# Mutating a nanobody against TraR

The starting design is a 118-residue nanobody, modelled against the helices of the conjugal transfer protein TraR from Gammaproteobacteria. All structures and effects described here come from a prediction model, and real binding may differ.

Target: MNEQLKQQLHLQLQQMLESLLAQIAAQTSDVQVVELDQSRLGRLSRIDALQGQQMELETARRKQHQLQVIEGALLRINSDEYGSCFVCGEDIDLNRLMFDPTVTRCINCS

Starting design: QVQLQESGGGLVQAGGSLRLSCAGSGRTSSVRIVAWFRQAPGKEREFVSSIDLLFGVTVYRDSVKGRFTIARDNAANAVYLQMNSLKPEDTAVYYCAARVSVTADMYWGQGTQVTVSS

Predicted structure:
């Protein structure tokens, strides 16, 4: 992979990380554990509160995964391993890398 | 298991500068993201800036871009916030926060007062 293309993908990865960090910052408050006082909350209101907490947790897990994937690509971008399929060792198509620089498998091993 | 201590706040004239520092102690090697938040009287706490400690990528609230700079001070095991061109609307208590992961709770400092007079 030529050095100019590596620099371009490196910038893209940094921009992806910046965007993700901005999304994490927009999750601005502590995820408060909803304290459910069953004597004061109706059954439907308690169900809505628990559903909201689960959606927030799922969102955080997805962002944590996205963070790990971007970080892994950033660690690899400076190595000779970047752009090689993790499974078969063949070059990953450049159009796939230009679309998503975090991919680790060629189309045949996906 | 992470303790954070802010310093560097104070009173400054509009247009002036301050540098806040966030010193960490305890198990700081696992911290991934350090952020600054602020809270003005009668307002909700709001995000100011953050830095990813592994790659140094930074994020800023739009209203402080170009005036504030967040950076790591490796020699002091600290993160600082350089605040230039301060405005009265920057008056707030500034809090440092540290995050080990997106799914973990944040560790918070006690806060430091910044007051910008016109």
């Amino acid at each position: 992979m030529n050095e100019q293309l590596k620099q371009q993908l490196h910038l893209q990865l940094q921009q992806m990380l910046e965007s993700l960090l901005a999304q994490i910052a927009a999750q601005t408050s502590d995820v408060q554990v909803v304290e459910l006082d069953q004597s004061r909350l109706g059954r439907l209101s308690r169900i809505d509160a628990l559903q909201g907490q689960q959606m927030e947790l799922e969102t955080a897990r997805r962002k944590q995964h996205q963070l790990q994937v971007i970080e892994g690509a950033l660690l690899r971008i400076n190595s000779d391993e970047y752009g090689s399929c993790f499974v078969c060792g063949e070059d990953i198509d450049l159009n796939r890398l230009m679309f998503d620089p975090t991919v680790t498998r060629c189309i045949n091993c996906s | 298991q992470v303790q954070l201590q802010e310093s560097g706040g104070g009173l400054v004239q509009a247009g002036g500068s301050l540098r806040l520092s966030c010193a960490g102690s305890g198990r700081t090697s696992s911290v991934r993201i350090v952020a600054w938040f602020r809270q003005a009287p009668g307002k909700e706490r709001e995000f100011v800036s953050s830095i990813d400690l592994l790659f140094g990528v930074t994020v800023y609230r739009d209203s402080v871009k170009g005036r504030f700079t967040i950076a790591r001070d490796n020699a002091a095991n600290a993160v600082y916030l350089q605040m230039n061109s301060l405005k009265p609307e920057d008056t707030a208590v500034y809090y440092c926060a540290a995050r080990v992961s997106v799914t973990a709770d944040m560790y918070w400092g006690q806060g430091t007062q910044v007051t910008v007079s016109s």

Numbering is sequential along each chain, not by an antibody scheme. The binder's CDR2 loop lies across target L17, L21 and E71, while CDR3 reaches target I24, A60, R61, K63 and Q64. CDR1 meets target L21 and E71, and framework residues F37 and F47 touch target T28 and A25, respectively.

Each candidate is made from the best design so far and compared with it.

## V to E at position 57

Binder V57, in CDR2, rests against target L17, E18 and L21. Is predicted binding enhanced by glutamate here?

Result: No, greatly diminished. The model cannot place this candidate reliably. A negative charge probably sits badly between leucines and beside the acidic target E18.

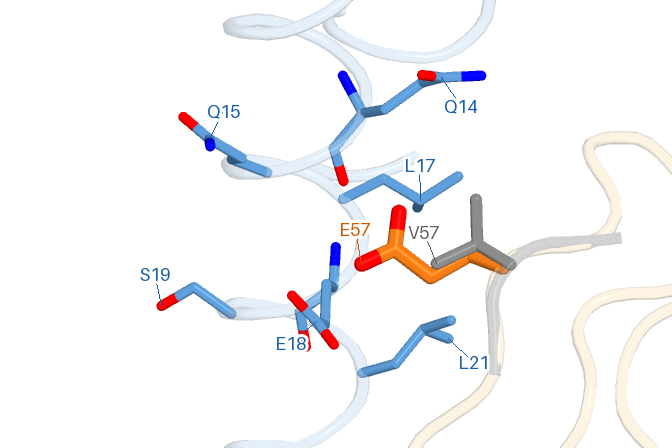
V to E at position 57 near target L17, E18 and L21, with the old side chain gray, the new one orange and target residues blue. Only one of the repeated predictions is pictured each time, with dashes for its possible hydrogen bonds; the text goes by what most predictions agree on, which may be fewer bonds.

## V to L at position 59

Binder V59, also in CDR2, touches target L21 and A22. Is leucine positive, negative or null for predicted affinity?

Result: Strongly negative, most likely. No dependable pose emerges. Leucine is still hydrophobic, so its extra length and different branching may be the problem.

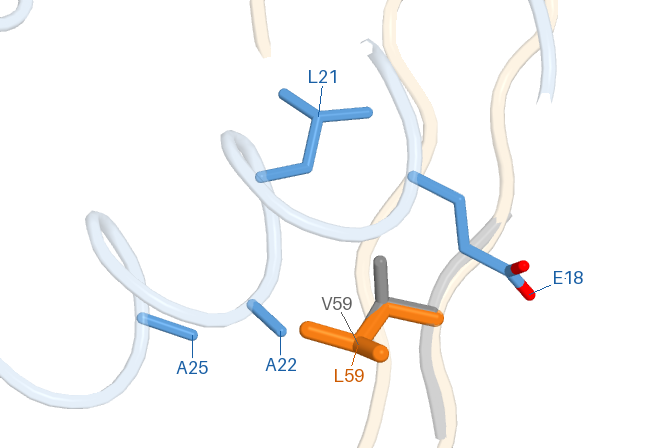
V to L at position 59, with target L21 and A22.

## R to E at position 32 and R to Q at position 99

Binder R32, in CDR1, forms a salt bridge with target E71, and binder R99, in CDR3, touches target I24. Is this candidate predicted to improve on the best design so far?

Result: No, a large step backward. Its placement is uncertain. Reversing the charge facing E71 plausibly turns attraction into repulsion, but either mutation could be responsible.

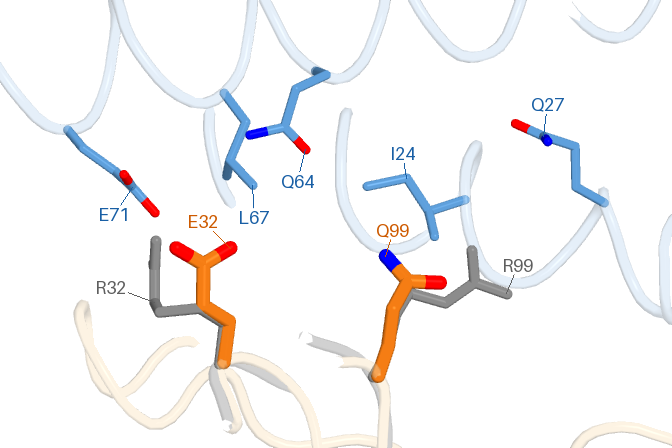
R to E at position 32 and R to Q at position 99, with target I24 and E71.

## V to I at position 59

Isoleucine adds one carbon to the valine that meets target L21 and A22. Is the binder expected to become less sticky?

Result: Yes, less sticky. The pose is again unreliable, though the setback is smaller than with leucine. Keeping valine's branch near the backbone may help, but room seems limited.

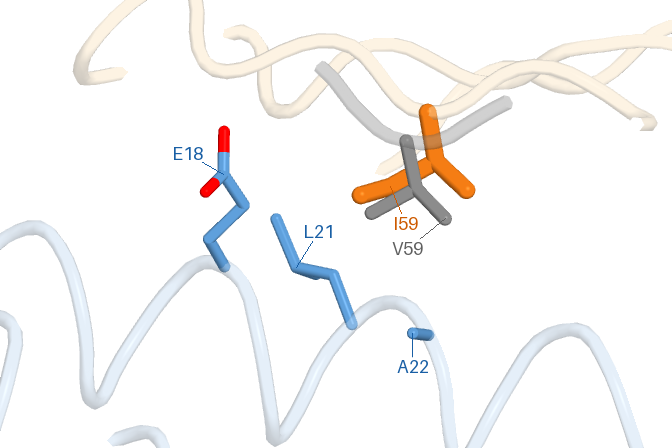
V to I at position 59, with target E18, L21 and A22.

## D to N at position 52 and F to W at position 55

In CDR2, binder D52 touches target L21 and lies near the like-charged E71. Binder F55 nestles among target L17, E71, L74 and L75. Do these mutations leave predicted binding unchanged?

Result: No, it falls sharply. The model finds no convincing arrangement. Tryptophan may be too bulky for the site, although this candidate cannot separate the two mutations.

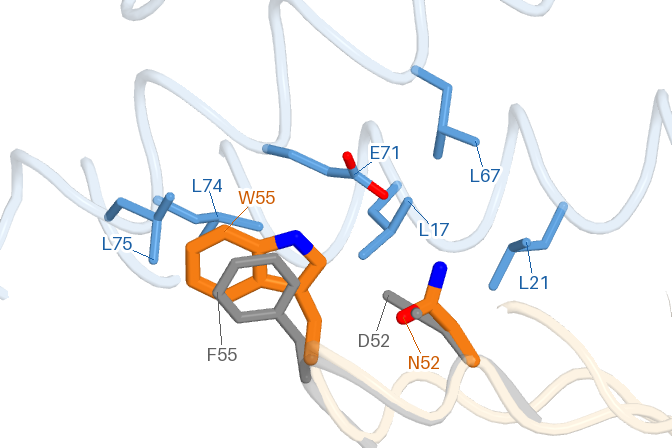
D to N at position 52 and F to W at position 55, with target L17, L21, E71 and L74.

## F to Y at position 55 and R to T at position 99

Binder F55 contacts target L17, E71, L74 and L75, while binder R99 meets target I24. Is modelled binding tightened or loosened?

Result: Much loosened, by the look of it. The binder's position is unresolved. A hydroxyl among leucines and a shorter side chain near I24 could both contribute.

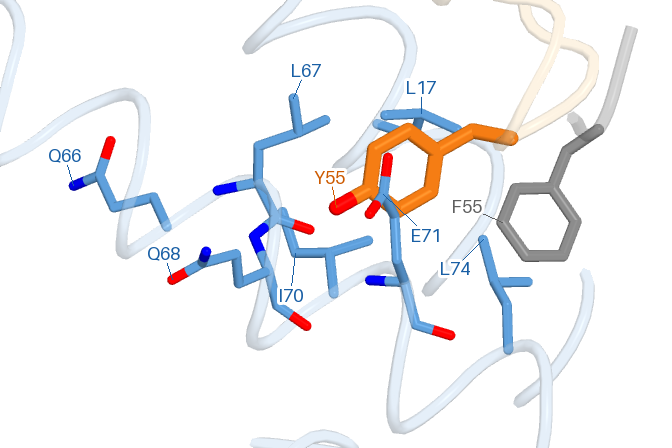
F to Y at position 55, with target L17, E71 and L74.

## M to N at position 106

Binder M106, in CDR3, has no consistent contact with the target. Does asparagine enhance predicted binding?

Result: No, it greatly diminishes it. No trustworthy pose remains, and the contacts do not explain why. Methionine might support the loop's shape.

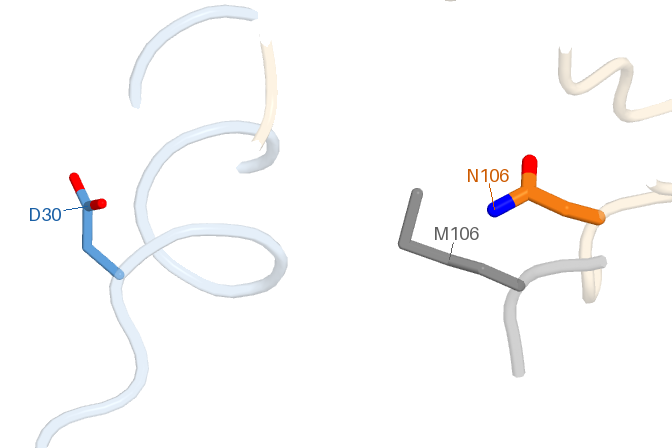
M to N at position 106, with target D30.

## F to P at position 55

Proline replaces the binder ring lying against target L17, E71, L74 and L75. Is this positive, negative or null for computed affinity?

Result: Very negative, most likely. The candidate has no well-defined placement. Proline lacks phenylalanine's reach and restricts the backbone, which may distort CDR2.

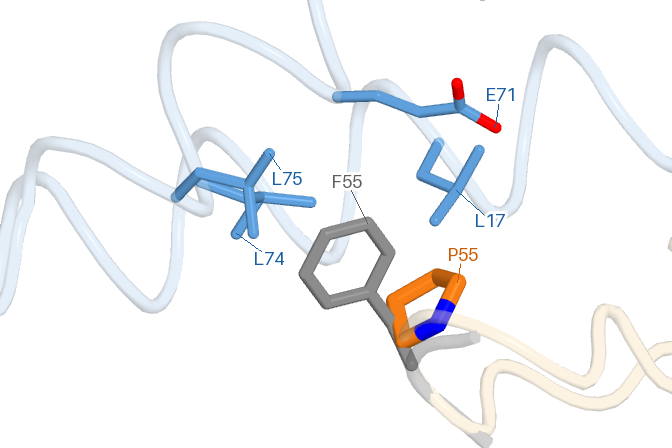
F to P at position 55, with target L17, E71, L74 and L75.

## R to L at position 32 and M to F at position 106

Binder R32 pairs with target E71, whereas binder M106 makes no lasting target contact. Is this candidate a predicted improvement?

Result: No, a long step backward. Where it binds is unclear. Leucine cannot form the salt bridge, and phenylalanine might disturb CDR3, but their effects are not separated.

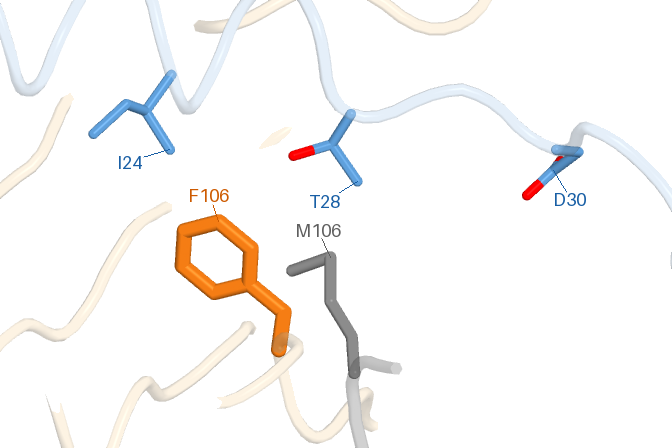
M to F at position 106, with target I24, T28 and D30.

## F to Y at position 55

This mutation adds only a hydroxyl to the binder ring touching target L17, E71, L74 and L75. Does the binder become less sticky in the model?

Result: Yes, less sticky. Y55 keeps target L17 and E71 but loses L74 and L75. Binder I33 also loses target L21, and binder V102 loses target K63 and its backbone hydrogen bond to Q64. The hydroxyl probably fits poorly among the leucines. The earlier double mutation fares worse, suggesting an added cost from threonine at position 99.

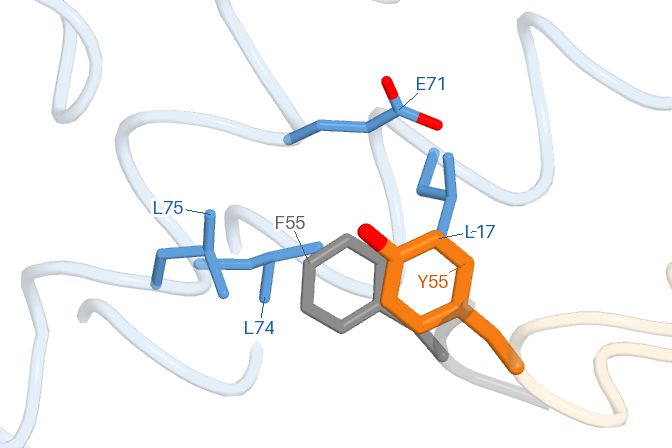
F to Y at position 55, with target L17, E71, L74 and L75.

## F to M at position 55

Methionine puts a flexible hydrophobic chain where binder F55 meets target L17, E71, L74 and L75. Is predicted binding unchanged?

Result: No, it drops steeply. The model does not settle on a pose. Hydrophobicity alone seems insufficient, and the flat, rigid ring probably matters.

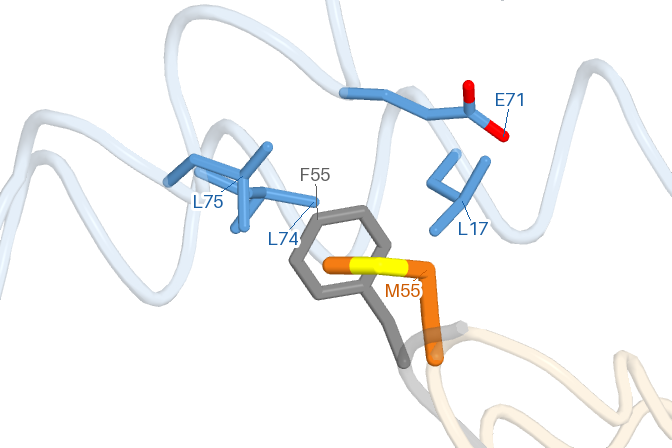
F to M at position 55, with target L17, E71, L74 and L75.

## D to G at position 52

Glycine removes the binder side chain that touches target L21 and holds a negative charge near E71. Is predicted binding tightened or loosened?

Result: Greatly loosened, it appears. The placement becomes doubtful. Any relief from repulsion is probably outweighed by lost contact or a floppier loop.

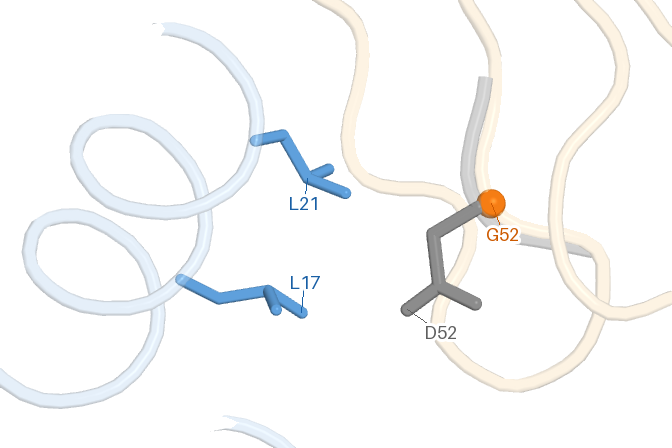
D to G at position 52, with target L17 and L21.

## F to S at position 55 and V to T at position 57

Binder F55 touches target L17, E71, L74 and L75, and binder V57 touches L17, E18 and L21. Do these polar replacements enhance computed binding?

Result: No, it is much diminished. No credible pose appears. Both mutations remove hydrophobic surface facing leucines, though their separate costs are unknown.

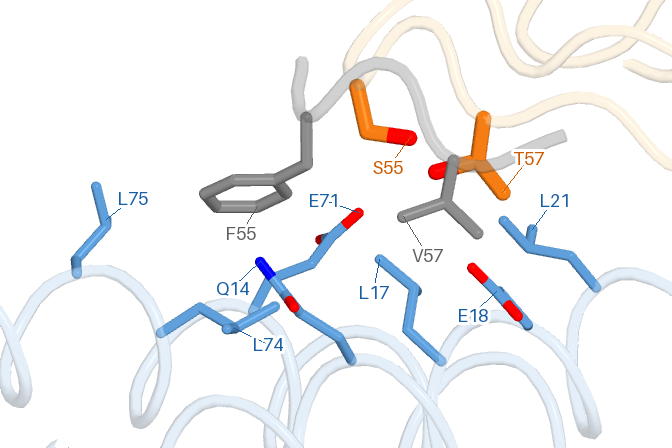
F to S at position 55 and V to T at position 57, with target L17, L21 and L74.

## R to K at position 32 and T to A at position 58

Binder R32 makes the salt bridge to target E71, and binder T58, in CDR2, only grazes target E18. Is the pair positive, negative or null for predicted affinity?

Result: Positive, most likely. K32 retains the salt bridge, and A58 still just brushes E18. These similar contacts do not explain the gain, and neither mutation can take the credit alone. Both carry forward in the new best design so far.

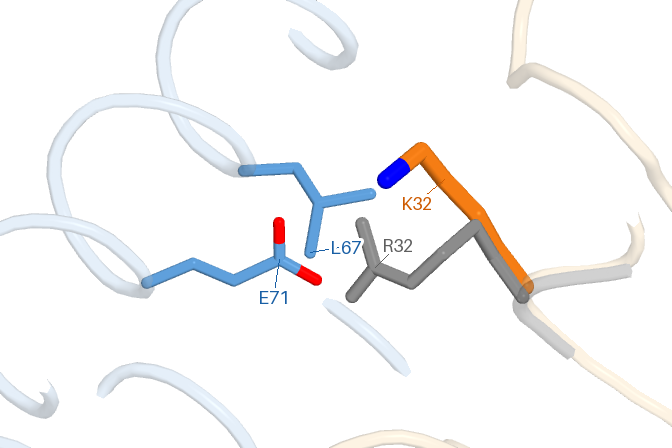
R to K at position 32, with target L67 and E71.

## D to Q at position 52 and R to G at position 99

Binder D52 still touches target L21 near E71, and binder R99 touches target I24. Is this candidate predicted to surpass the best design so far?

Result: No, it falls far behind. Q52 keeps L21 without the charge clash, but G99 makes no stable contact. Binder L54 loses target E71, and binder V102 loses target A60 and K63. Glycine may loosen CDR3, or glutamine may be too long for its place.

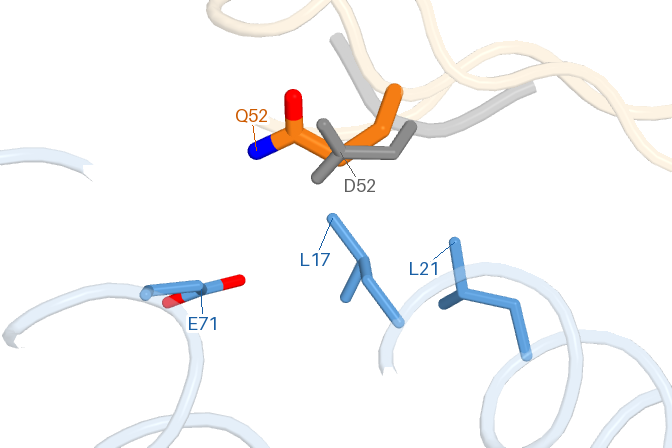
D to Q at position 52, with target L17, L21 and E71.

## R to Q at position 99

Glutamine shortens and neutralizes the binder side chain resting on target I24. Is the binder predicted to become less sticky?

Result: Yes, less sticky. The pose shifts, and binder Q99 meets the target's F99 instead. Binder V102 loses target I24, A60 and K63. Arginine's length or charge may help keep CDR3 in place.

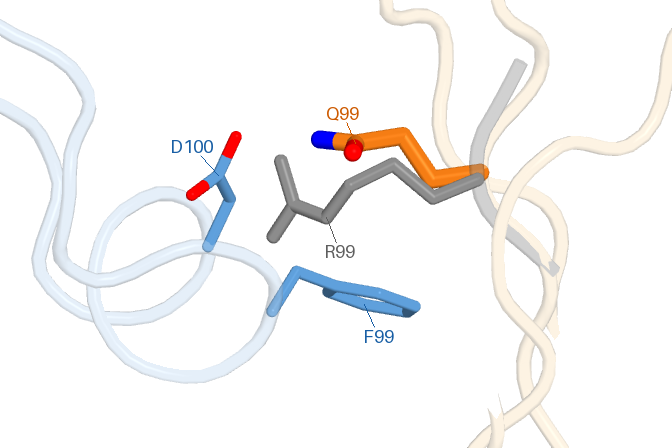
R to Q at binder position 99, with target F99 and D100.

## K to F at position 32 and V to W at position 59

Binder K32 pairs with target E71, and binder V59 now touches target E18, L21 and A22. Do aromatic replacements leave modelled binding unchanged?

Result: No, it goes far down. The binder cannot be placed with confidence. Losing the salt bridge and crowding position 59 are both plausible causes.

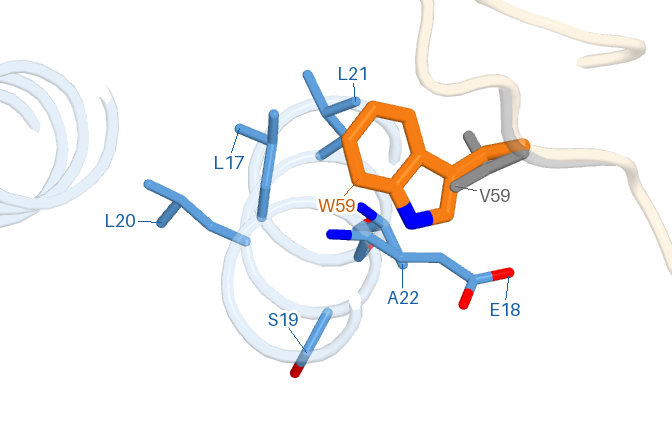
V to W at position 59, with target E18, L21 and A22.

## D to N at position 52

Asparagine swaps acid for amide where binder D52 touches target L21 and approaches E71. Is predicted binding tightened or loosened?

Result: Tightened, by the look of it. N52 keeps L21, gains L17 and forms a hydrogen bond with E71. It probably replaces repulsion with attraction while preserving size. This also points to tryptophan as the trouble in the earlier pairing, although that candidate has different residues at positions 32 and 58. The mutation is kept.

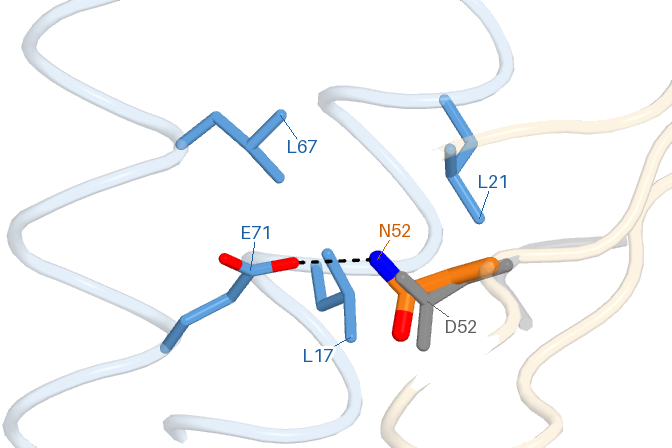
D to N at position 52, with target L17, L21 and E71.

## The final design

The best design overall carries R to K at position 32, T to A at position 58 and D to N at position 52. It is predicted to be far better than the start, with moderate confidence in its interface.

Final design: QVQLQESGGGLVQAGGSLRLSCAGSGRTSSVKIVAWFRQAPGKEREFVSSINLLFGVAVYRDSVKGRFTIARDNAANAVYLQMNSLKPEDTAVYYCAARVSVTADMYWGQGTQVTVSS

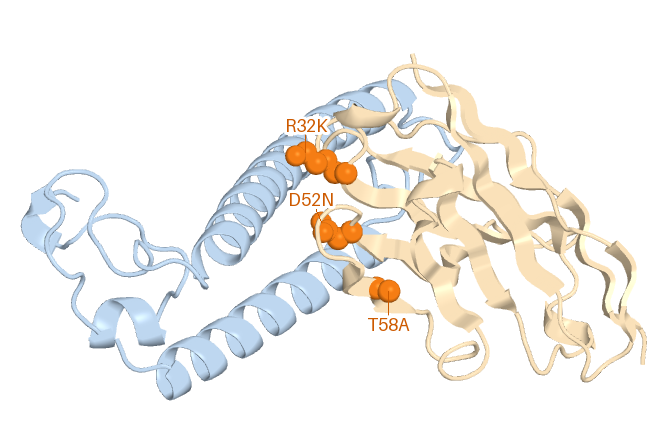
The final complex, with the target pale blue, the binder pale orange and the mutated side chains as orange spheres.

## What the predictions favor against TraR

The target's leucines favor closely fitted hydrophobic partners: phenylalanine at binder position 55 against L17, L74 and L75, and valines at positions 57 and 59 against L21. Target E71 favors a positive charge at binder position 32 and a compact, neutral hydrogen-bond donor at position 52.

In CDR3, the predictions favor arginine at position 99 against target I24 and retaining methionine at position 106. Binder V102 and T103, never varied, hold the contacts around target A60 to Q64.

They argue against replacing the ring at position 55, putting an acid at position 57, enlarging position 59 or removing the side chain at position 52. Giving up the positive charge at position 32 also looks unwise, although that is only tested alongside other mutations.